Scientist: The surface this nanobody covers on the WYL domain-containing protein is mostly strand, with glutamates and a lysine set among leucine, valine and isoleucine side chains.

The target sequence is: MVGVSEGRLQAYPLSHIALVELSQQTFTRDALIQRQIDTDPTLWRSGMIEVLLKASAAIAINFQHRPLLPEQEIVKTLDDGSLLLSSRVLDANQILPVIKSWMPGLTVISPGFIHEQIVRDLRHLLTLMSQAPP

The starting binder is: QVQLVESGGGLVQAGGSLRLSCAASGSIFGDSQMGWYRQAPGKQRELVATITDDGSIKYADSVKGRFTISRDNAKNTVYLQMNSLKPEDTAVYYCRHKLVRYGILNSYWGQGTQVTVSS

Co-folded model of the target and the binder:
């Protein structure tokens, strides 16, 4: 759920005072002004991001056999034998080693900012490998 | 919008049994995994059991052999049969539903039901 996490990240910058004023209009009775969390209080309590991944059919059995991702859960087995997986992480760095280990069969689907962070890191690696062949 | 309502908690003596139910209301589309999590005072929330729409089940090691998860897709309801309860099973038990639609993972939580196991 990228939108909830991203909304929280964008809500706390230097516009913190303006966010507090909106909170006061709404939350004089409810108290916990640190939360636009009426939308997703679980994200605020843990600070964790729930990531959706796909494991190709070729590698699916390995993820079924044991958890390889942080707080891995199998969400669905697709018709072609691939898996939709979820993982709870603080950032993309907790997933990237697993993606590298199972390349190219494991990909991030959502949230978008995690997906983009992973792609950016992989492009950086590709650039470095292309610039300095042995 | 999906709402999840847990029931079946309460006070029970060690060695006893409880059955938790969680009914989902609202429109549920796409594939879903249902599960139970628990949180004891001062501890982090932990997974207890999950079941996918194709019937694949996973349990935490601490409850294997004592707890049984099941689901009734027609009623959009997940159950947790808890046998041989121990004081360390005392916690608030939360139902969770994960739904994937159009590449987006939506995760829903119930409000929780208290389970207290006395010695």
């Amino acid at each position: 759920m990228v939108g909830v996490s991203e909304g929280r990240l964008q809500a706390y910058p230097l516009s913190h005072i303006a966010l507090v004023e909106l909170s006061q209009q709404t939350f004089t009775r409810d108290a916990l002004i640190q939360r636009q969390i009426d939308t997703d209080p679980t994200l605020w309590r843990s600070g964790m991001i729930e990531v959706l991944l796909k494991a190709s059919a070729a590698i699916a059995i390995n993820f079924q056999h044991r958890p390889l991702l942080p707080e891995q859960e199998i969400v669905k087995t697709l018709d072609d034998g691939s898996l939709l997986l979820s993982s709870r992480v603080l950032d993309a760095n907790q997933i990237l080693p697993v993606i590298k280990s199972w390349m190219p069969g494991l990909t991030v689907i959502s949230p978008g900012f995690i997906h983009e962070q992973i792609v950016r890191d992989l492009r950086h690696l590709l650039t470095l490998m292309s610039q300095a062949p042995p | 919008q999906v709402q999840l309502v847990e029931s079946g908690g309460g006070l029970v003596q060690a060695g006893g049994s409880l059955r938790l139910s969680c009914a989902a209301s609202g429109s549920i589309f796409g594939d879903s995994q249902m599960g139970w999590y628990r949180q004891a005072p001062g501890k982090q929330r932990e997974l207890v059991a999950t079941i996918t729409d194709d019937g694949s089940i996973k349990y935490a090691d601490s409850v294997k052999g004592r707890f049984t998860i099941s689901r009734d897709n027609a009623k959009n309801t997940v159950y947790l049969q808890m046998n041989s309860l121990k004081p360390e099973d005392t916690a608030v038990y939360y139902c969770r539903h994960k739904l994937v639609r159009y590449g987006i993972l939506n995760s829903y939580w119930g409000q929780g039901t208290q389970v207290t196991v006395s010695s």

How do they meet?

Colleague: Nothing here is measured in a lab: the structures and the verdicts on each change are computed predictions. Numbering runs sequentially along each chain, with no antibody scheme. The binder's CDR1 and CDR2 lie along the target strand from Glu73 to Lys76, while CDR3 reaches across target Glu50, Leu52 and Leu84.

Scientist: What does G103D do?

Colleague: It ranks far worse than the parent sequence, meaning the best design so far. In CDR3, Gly103 makes a backbone hydrogen bond to target Ser110, and with aspartate no reliable binding arrangement emerges. The loop may need glycine's small size or backbone freedom.

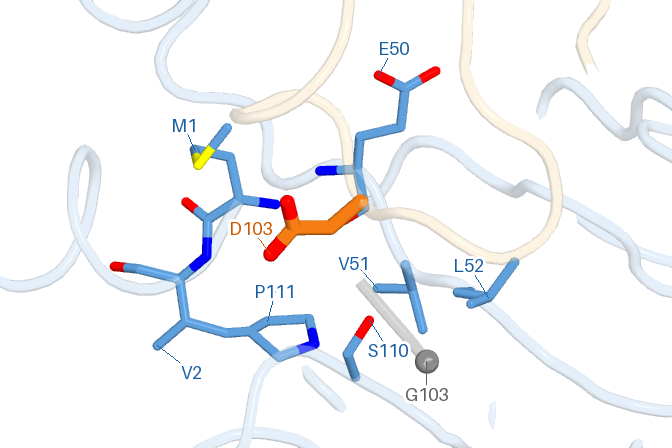
G103D is overlaid on the parent's pose, with the old residue gray, the new one orange and target residues, including Glu50, Leu52 and Ser110, blue. In every panel, a dashed line is a polar contact in that particular model; a bond that most other predictions lack is treated as absent in the text.

Scientist: And D31L+K98H?

Colleague: The calculation strongly disfavors it. Asp31 in CDR1 forms a salt bridge with target Lys76, while Lys98 in CDR3 pairs with target Glu50 and Glu73 and hydrogen-bonds to Ser86. Leucine is uncharged and histidine mostly so, which could explain why this design cannot be placed with confidence, but the blame cannot be divided between them.

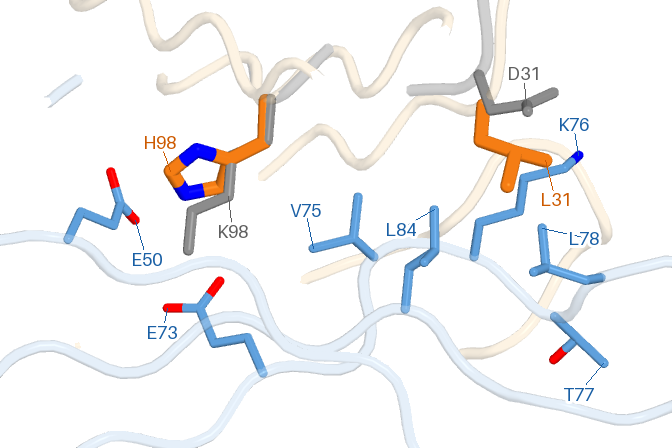
D31L+K98H is overlaid on the parent's pose near target Glu50, Glu73 and Lys76.

Scientist: How about K98W alone?

Colleague: It is predicted to bind far worse. A bulky neutral ring replaces the amine between target Glu50 and Glu73, and the complex becomes uncertain. Lysine's charge and slender shape both plausibly suit that acidic spot.

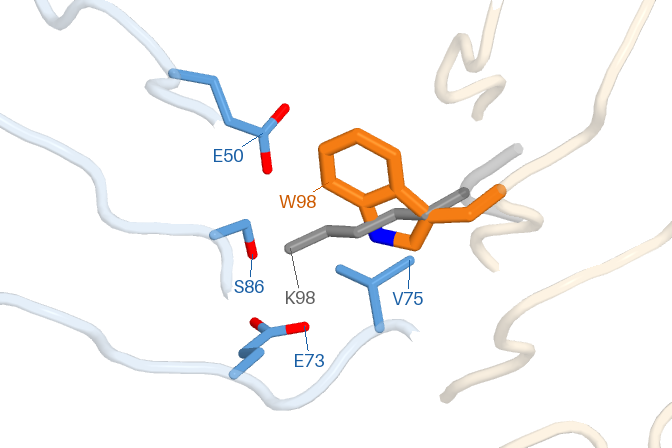
K98W is superposed on the parent's pose beside target Glu50, Glu73, Val75 and Ser86.

Scientist: What happens with V100D?

Colleague: It underperforms badly in silico. Val100 in CDR3 rests against target Leu52 and Leu84, whereas the aspartate design finds no dependable fit. Burying a carboxylate against leucines probably costs it its water without offering a polar partner.

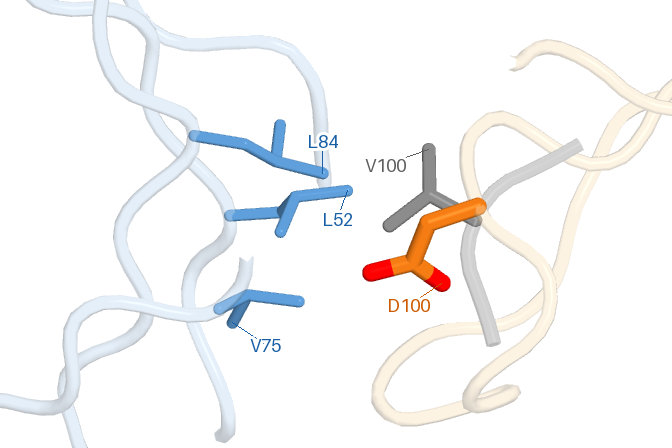
V100D is shown with target Leu52, Val75 and Leu84.

Scientist: Where does T52V land?

Colleague: It ranks about the same, so the parent sequence stays. Thr52 in CDR2 sits against target Ile74; valine only grazes Ile74 and Val75. The binder shifts, and its framework Arg45 gains a salt bridge to target Glu71. Valine has much the same shape as threonine, so the hydroxyl seems dispensable.

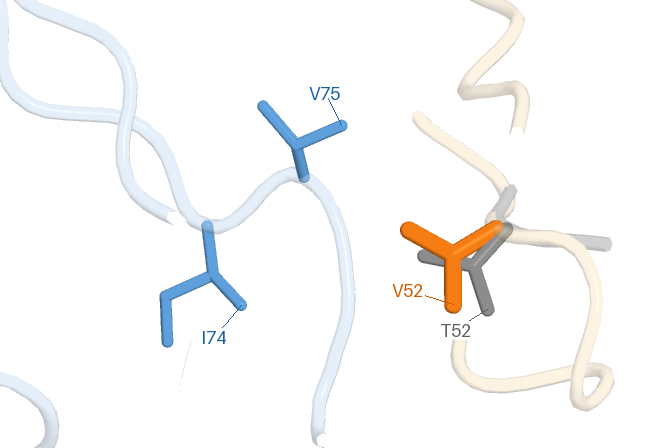
T52V is shown by target Ile74 and Val75, with the parent overlaid on the new pose.

Scientist: And T52P?

Colleague: That design ranks worse. Proline also trades threonine's packing for a light touch on target Ile74 and Val75 as the binder moves, so these contacts don't explain why it trails valine. Its rigid backbone may suit CDR2 less well.

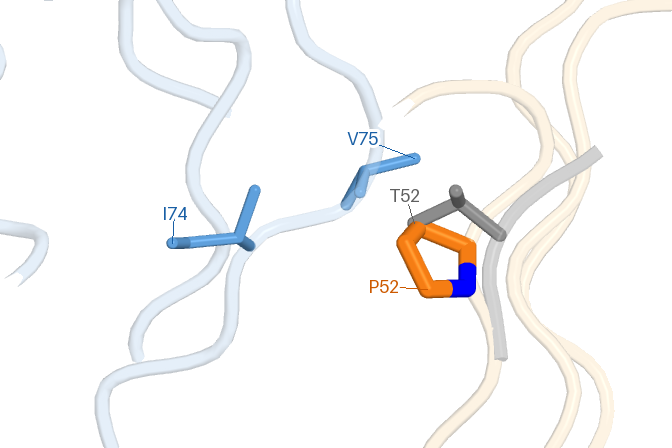
T52P is shown by target Ile74 and Val75, with the parent overlaid on the new pose.

Scientist: What about T50L+S107P?

Colleague: It is heavily disfavored by the calculation. The binder's Thr50, in CDR2, just brushes target Glu73, and Ser107 in CDR3 hydrogen-bonds to target Glu50. With both changed, the binder has no trustworthy placement. Leucine might crowd the acidic patch, or proline might remove the hydrogen bond and distort the loop.

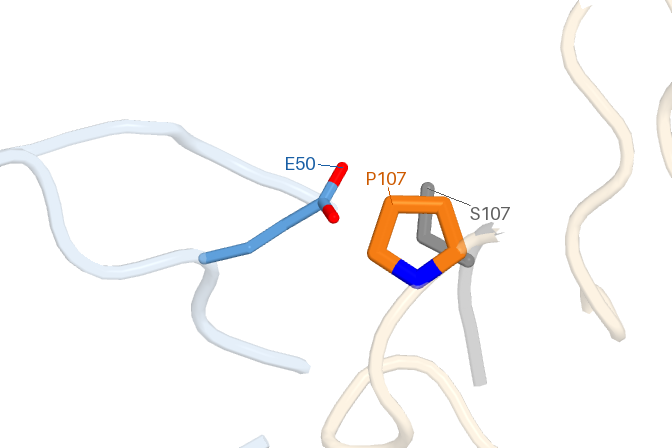
S107P is overlaid on the parent's pose next to target Glu50.

Scientist: How does S56I fare?

Colleague: It outperforms the parent sequence in silico and takes its place. Ser56 in CDR2 has no consistent contact, but isoleucine leans on target Ile74, probably helping to bury that hydrophobic side chain. The binder also shifts, so that its Asp54 hydrogen-bonds to target Thr77 and its Lys58 to the backbone of target Gln64.

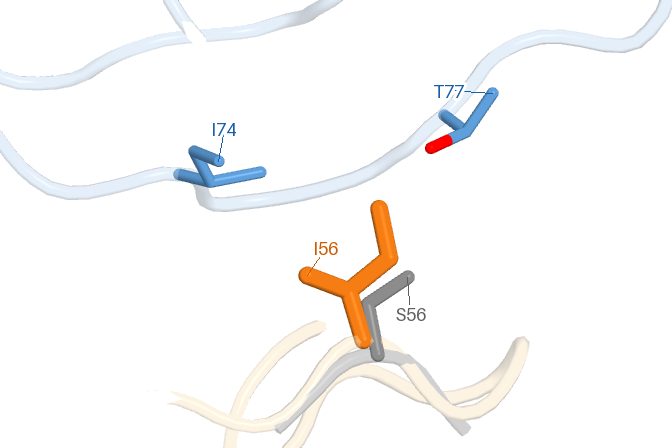
S56I is shown with target Ile74 and Thr77, with the earlier binder overlaid on the new pose.

Scientist: With Ile56 in place, what does S32K+R96V do?

Colleague: It ranks far worse. Ser32 in CDR1 lies against target Val75 and Lys76, and Arg96 in CDR3 now forms salt bridges with target Glu50 and Glu73. The changed binder has no clear position. Valine cannot pair with those acids, and the new lysine may repel target Lys76; either could be responsible.

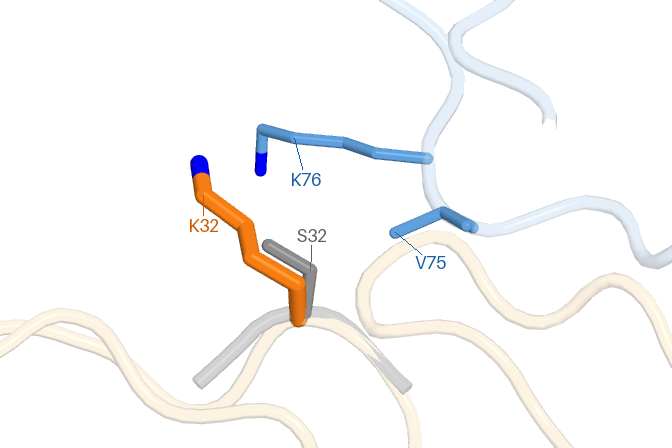
S32K is superposed on the parent's pose by target Val75 and Lys76.

Scientist: And S32Q+D54Y?

Colleague: Predicted binding is much worse. In the parent, Ser32 fits against target Val75 and Lys76, and Asp54 in CDR2 hydrogen-bonds to target Thr77. Both replacements are larger, so crowding is plausible, but the modelled complex is too uncertain to show it, and neither change is isolated.

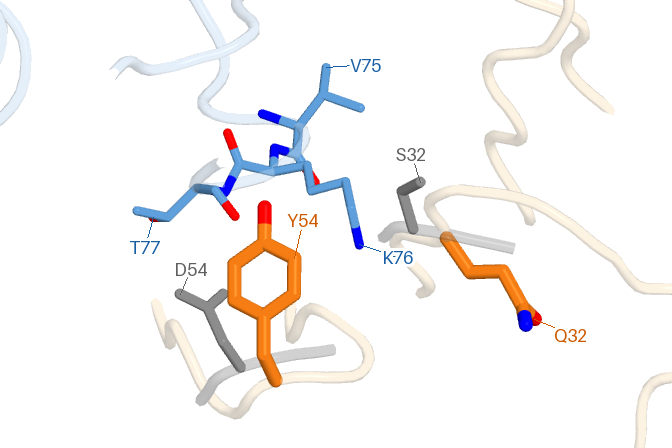
S32Q+D54Y is overlaid on the parent's pose along target Val75, Lys76 and Thr77.

Scientist: What comes of Q33N+K58A?

Colleague: It underperforms by a wide margin in silico. Gln33 in CDR1 hydrogen-bonds to target Glu73 and the Ile74 backbone while touching Val75, and Lys58 in CDR2 reaches the target's Gln64 backbone. No convincing interface remains. Asparagine may be too short, and alanine has no side-chain donor, so both could contribute.

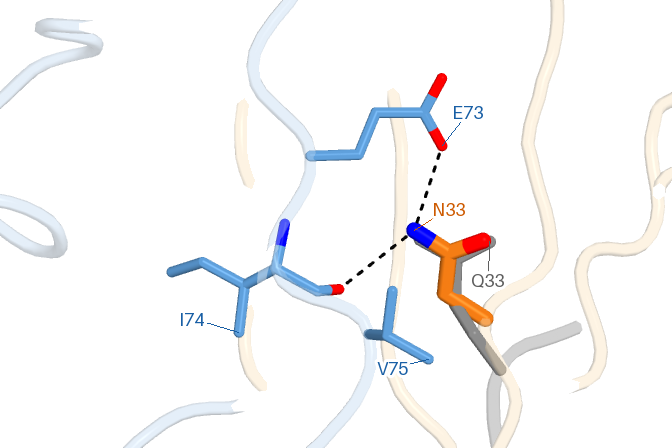
Q33N is shown with target Glu73, Ile74 and Val75.

Scientist: How about S32D+Q33E?

Colleague: The calculation strongly disfavors that pair. Acids replace the serine beside target Val75 and Lys76 and the glutamine bonded to target Glu73 and Ile74, leaving the binder's placement unresolved. Glutamate keeps glutamine's length but lacks its amide donor and may repel Glu73, though the aspartate could also be at fault.

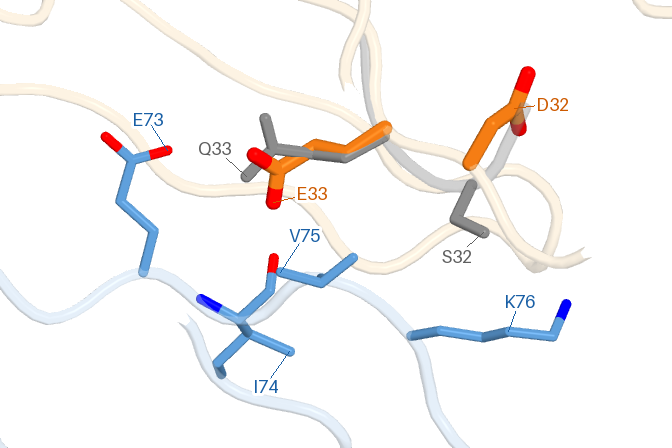
S32D+Q33E is overlaid on the parent's pose along target Glu73 to Lys76.

Scientist: What does R96H do by itself?

Colleague: It ranks far worse. Arginine pairs with target Glu50 and Glu73, while histidine holds no lasting contact. The binder moves, and its Lys58 loses the hydrogen bond to target Gln64. This position appears to need both reach and positive charge.

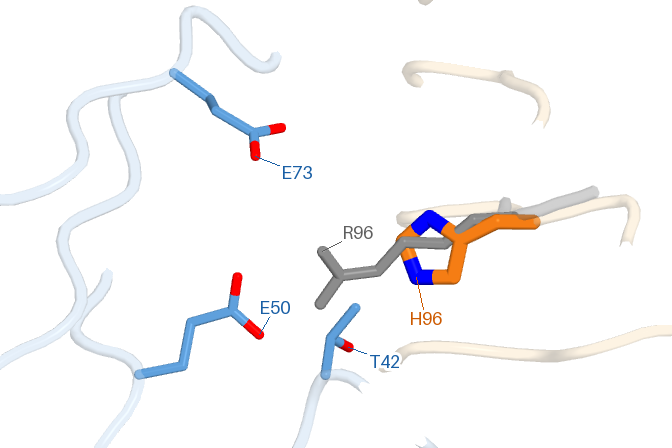
R96H is shown with target Thr42, Glu50 and Glu73.

Scientist: And L105N?

Colleague: That design is predicted to bind much worse. Leu105 in CDR3 covers target Glu50 and Leu52, and with asparagine no credible complex emerges. A small polar amide is probably a poor match for Leu52 and the carbon stem of Glu50.

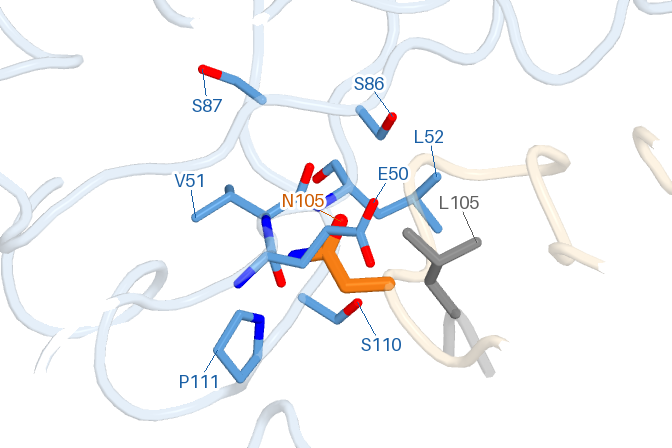
L105N is superposed on the parent's pose near target Glu50, Leu52, Ser86 and Ser110.

Scientist: What about V100D on the Ile56 parent?

Colleague: It again ranks far worse. Valine's fit against target Leu52 and Leu84 gives way to an uncertain arrangement. The added packing in CDR2 apparently cannot offset a charge at this hydrophobic patch.

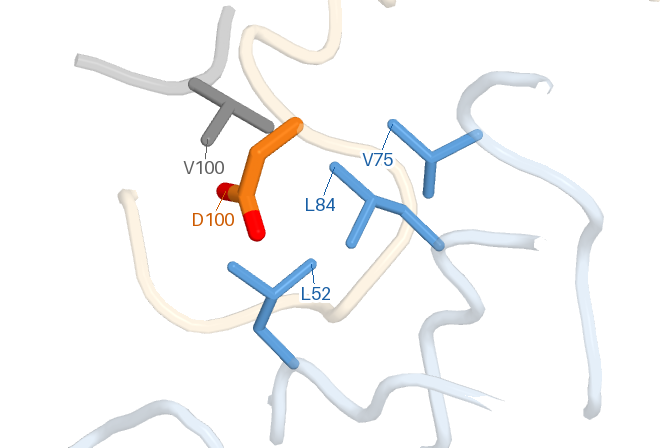
V100D is overlaid on the parent's pose by target Leu52, Val75 and Leu84.

Scientist: How does D54T compare?

Colleague: It is favored by the calculation and joins S56I in the parent sequence. Aspartate's hydrogen bond to target Thr77 becomes a glancing contact. As the binder resettles, its Lys98 gains packing against target Val75 and its Ser107 loses the hydrogen bond to target Glu50. The contacts don't readily explain the gain; perhaps a neutral residue lets the whole binder sit better.

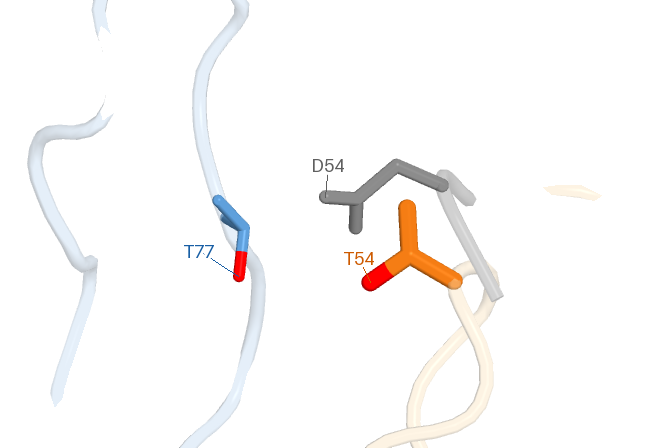
D54T is shown beside target Thr77.

Scientist: And T54S+K58R?

Colleague: It ranks better and becomes the parent sequence. Serine, like threonine, only skims target Thr77. With another shift of the binder, Arg58 keeps the hydrogen bond to the target's Gln64 backbone and also rests against that residue. Arginine's broad, flat end may help, but neither change can be credited alone.

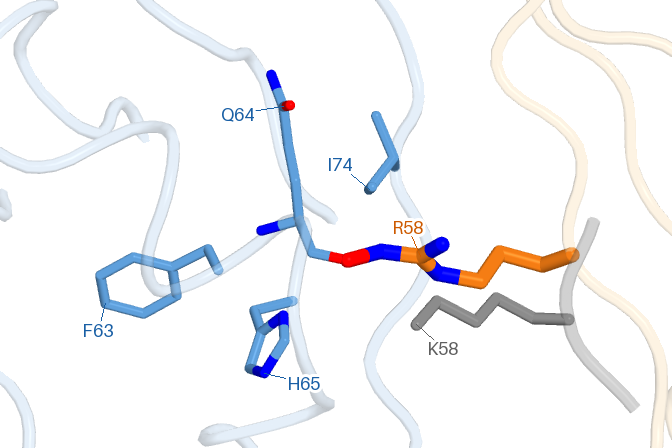
K58R is shown with target Phe63, Gln64, His65 and Ile74.

Scientist: Which design is best overall?

Colleague: That one, which carries D54S+S56I+K58R relative to the start. It ranks far better than the starting binder, and its interface is predicted with confidence.

Its sequence is: QVQLVESGGGLVQAGGSLRLSCAASGSIFGDSQMGWYRQAPGKQRELVATITDSGIIRYADSVKGRFTISRDNAKNTVYLQMNSLKPEDTAVYYCRHKLVRYGILNSYWGQGTQVTVSS

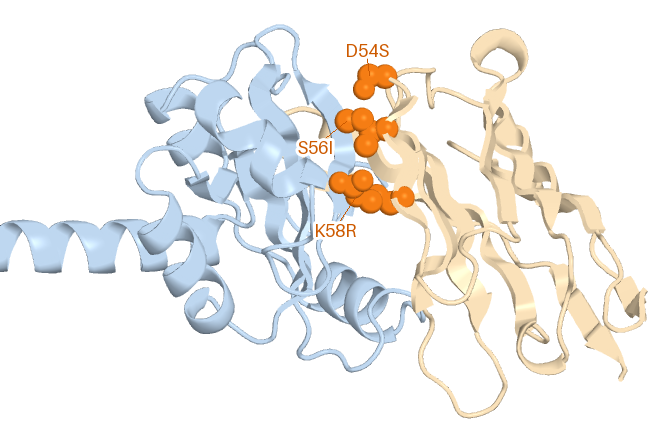
The final complex shows the target in pale blue and the binder in pale orange, with the D54S+S56I+K58R side chains as orange spheres.

Scientist: So what does this target want from a binder?

Colleague: The predictions favor long, positive side chains, the binder's Arg96 and Lys98, facing the acidic patch of target Glu50 and Glu73. Beside them they favor hydrophobic Val100 and Leu105 over the target surface around Glu50, Leu52 and Leu84, and Gly103 where the loop meets target Ser110. The binder's Gln33 and small Ser32 look worth keeping, though that evidence comes only from paired changes.

The predicted gains lie in CDR2: hydrophobic Ile56 against target Ile74, a small neutral residue at binder position 54 and, together with Ser54, Arg58 against target Gln64. Binder position 52 accepts threonine or valine. The calculations argue against proline there, against histidine at 96 or tryptophan at 98, and against putting an acid at 100 or 103 or a polar amide at 105.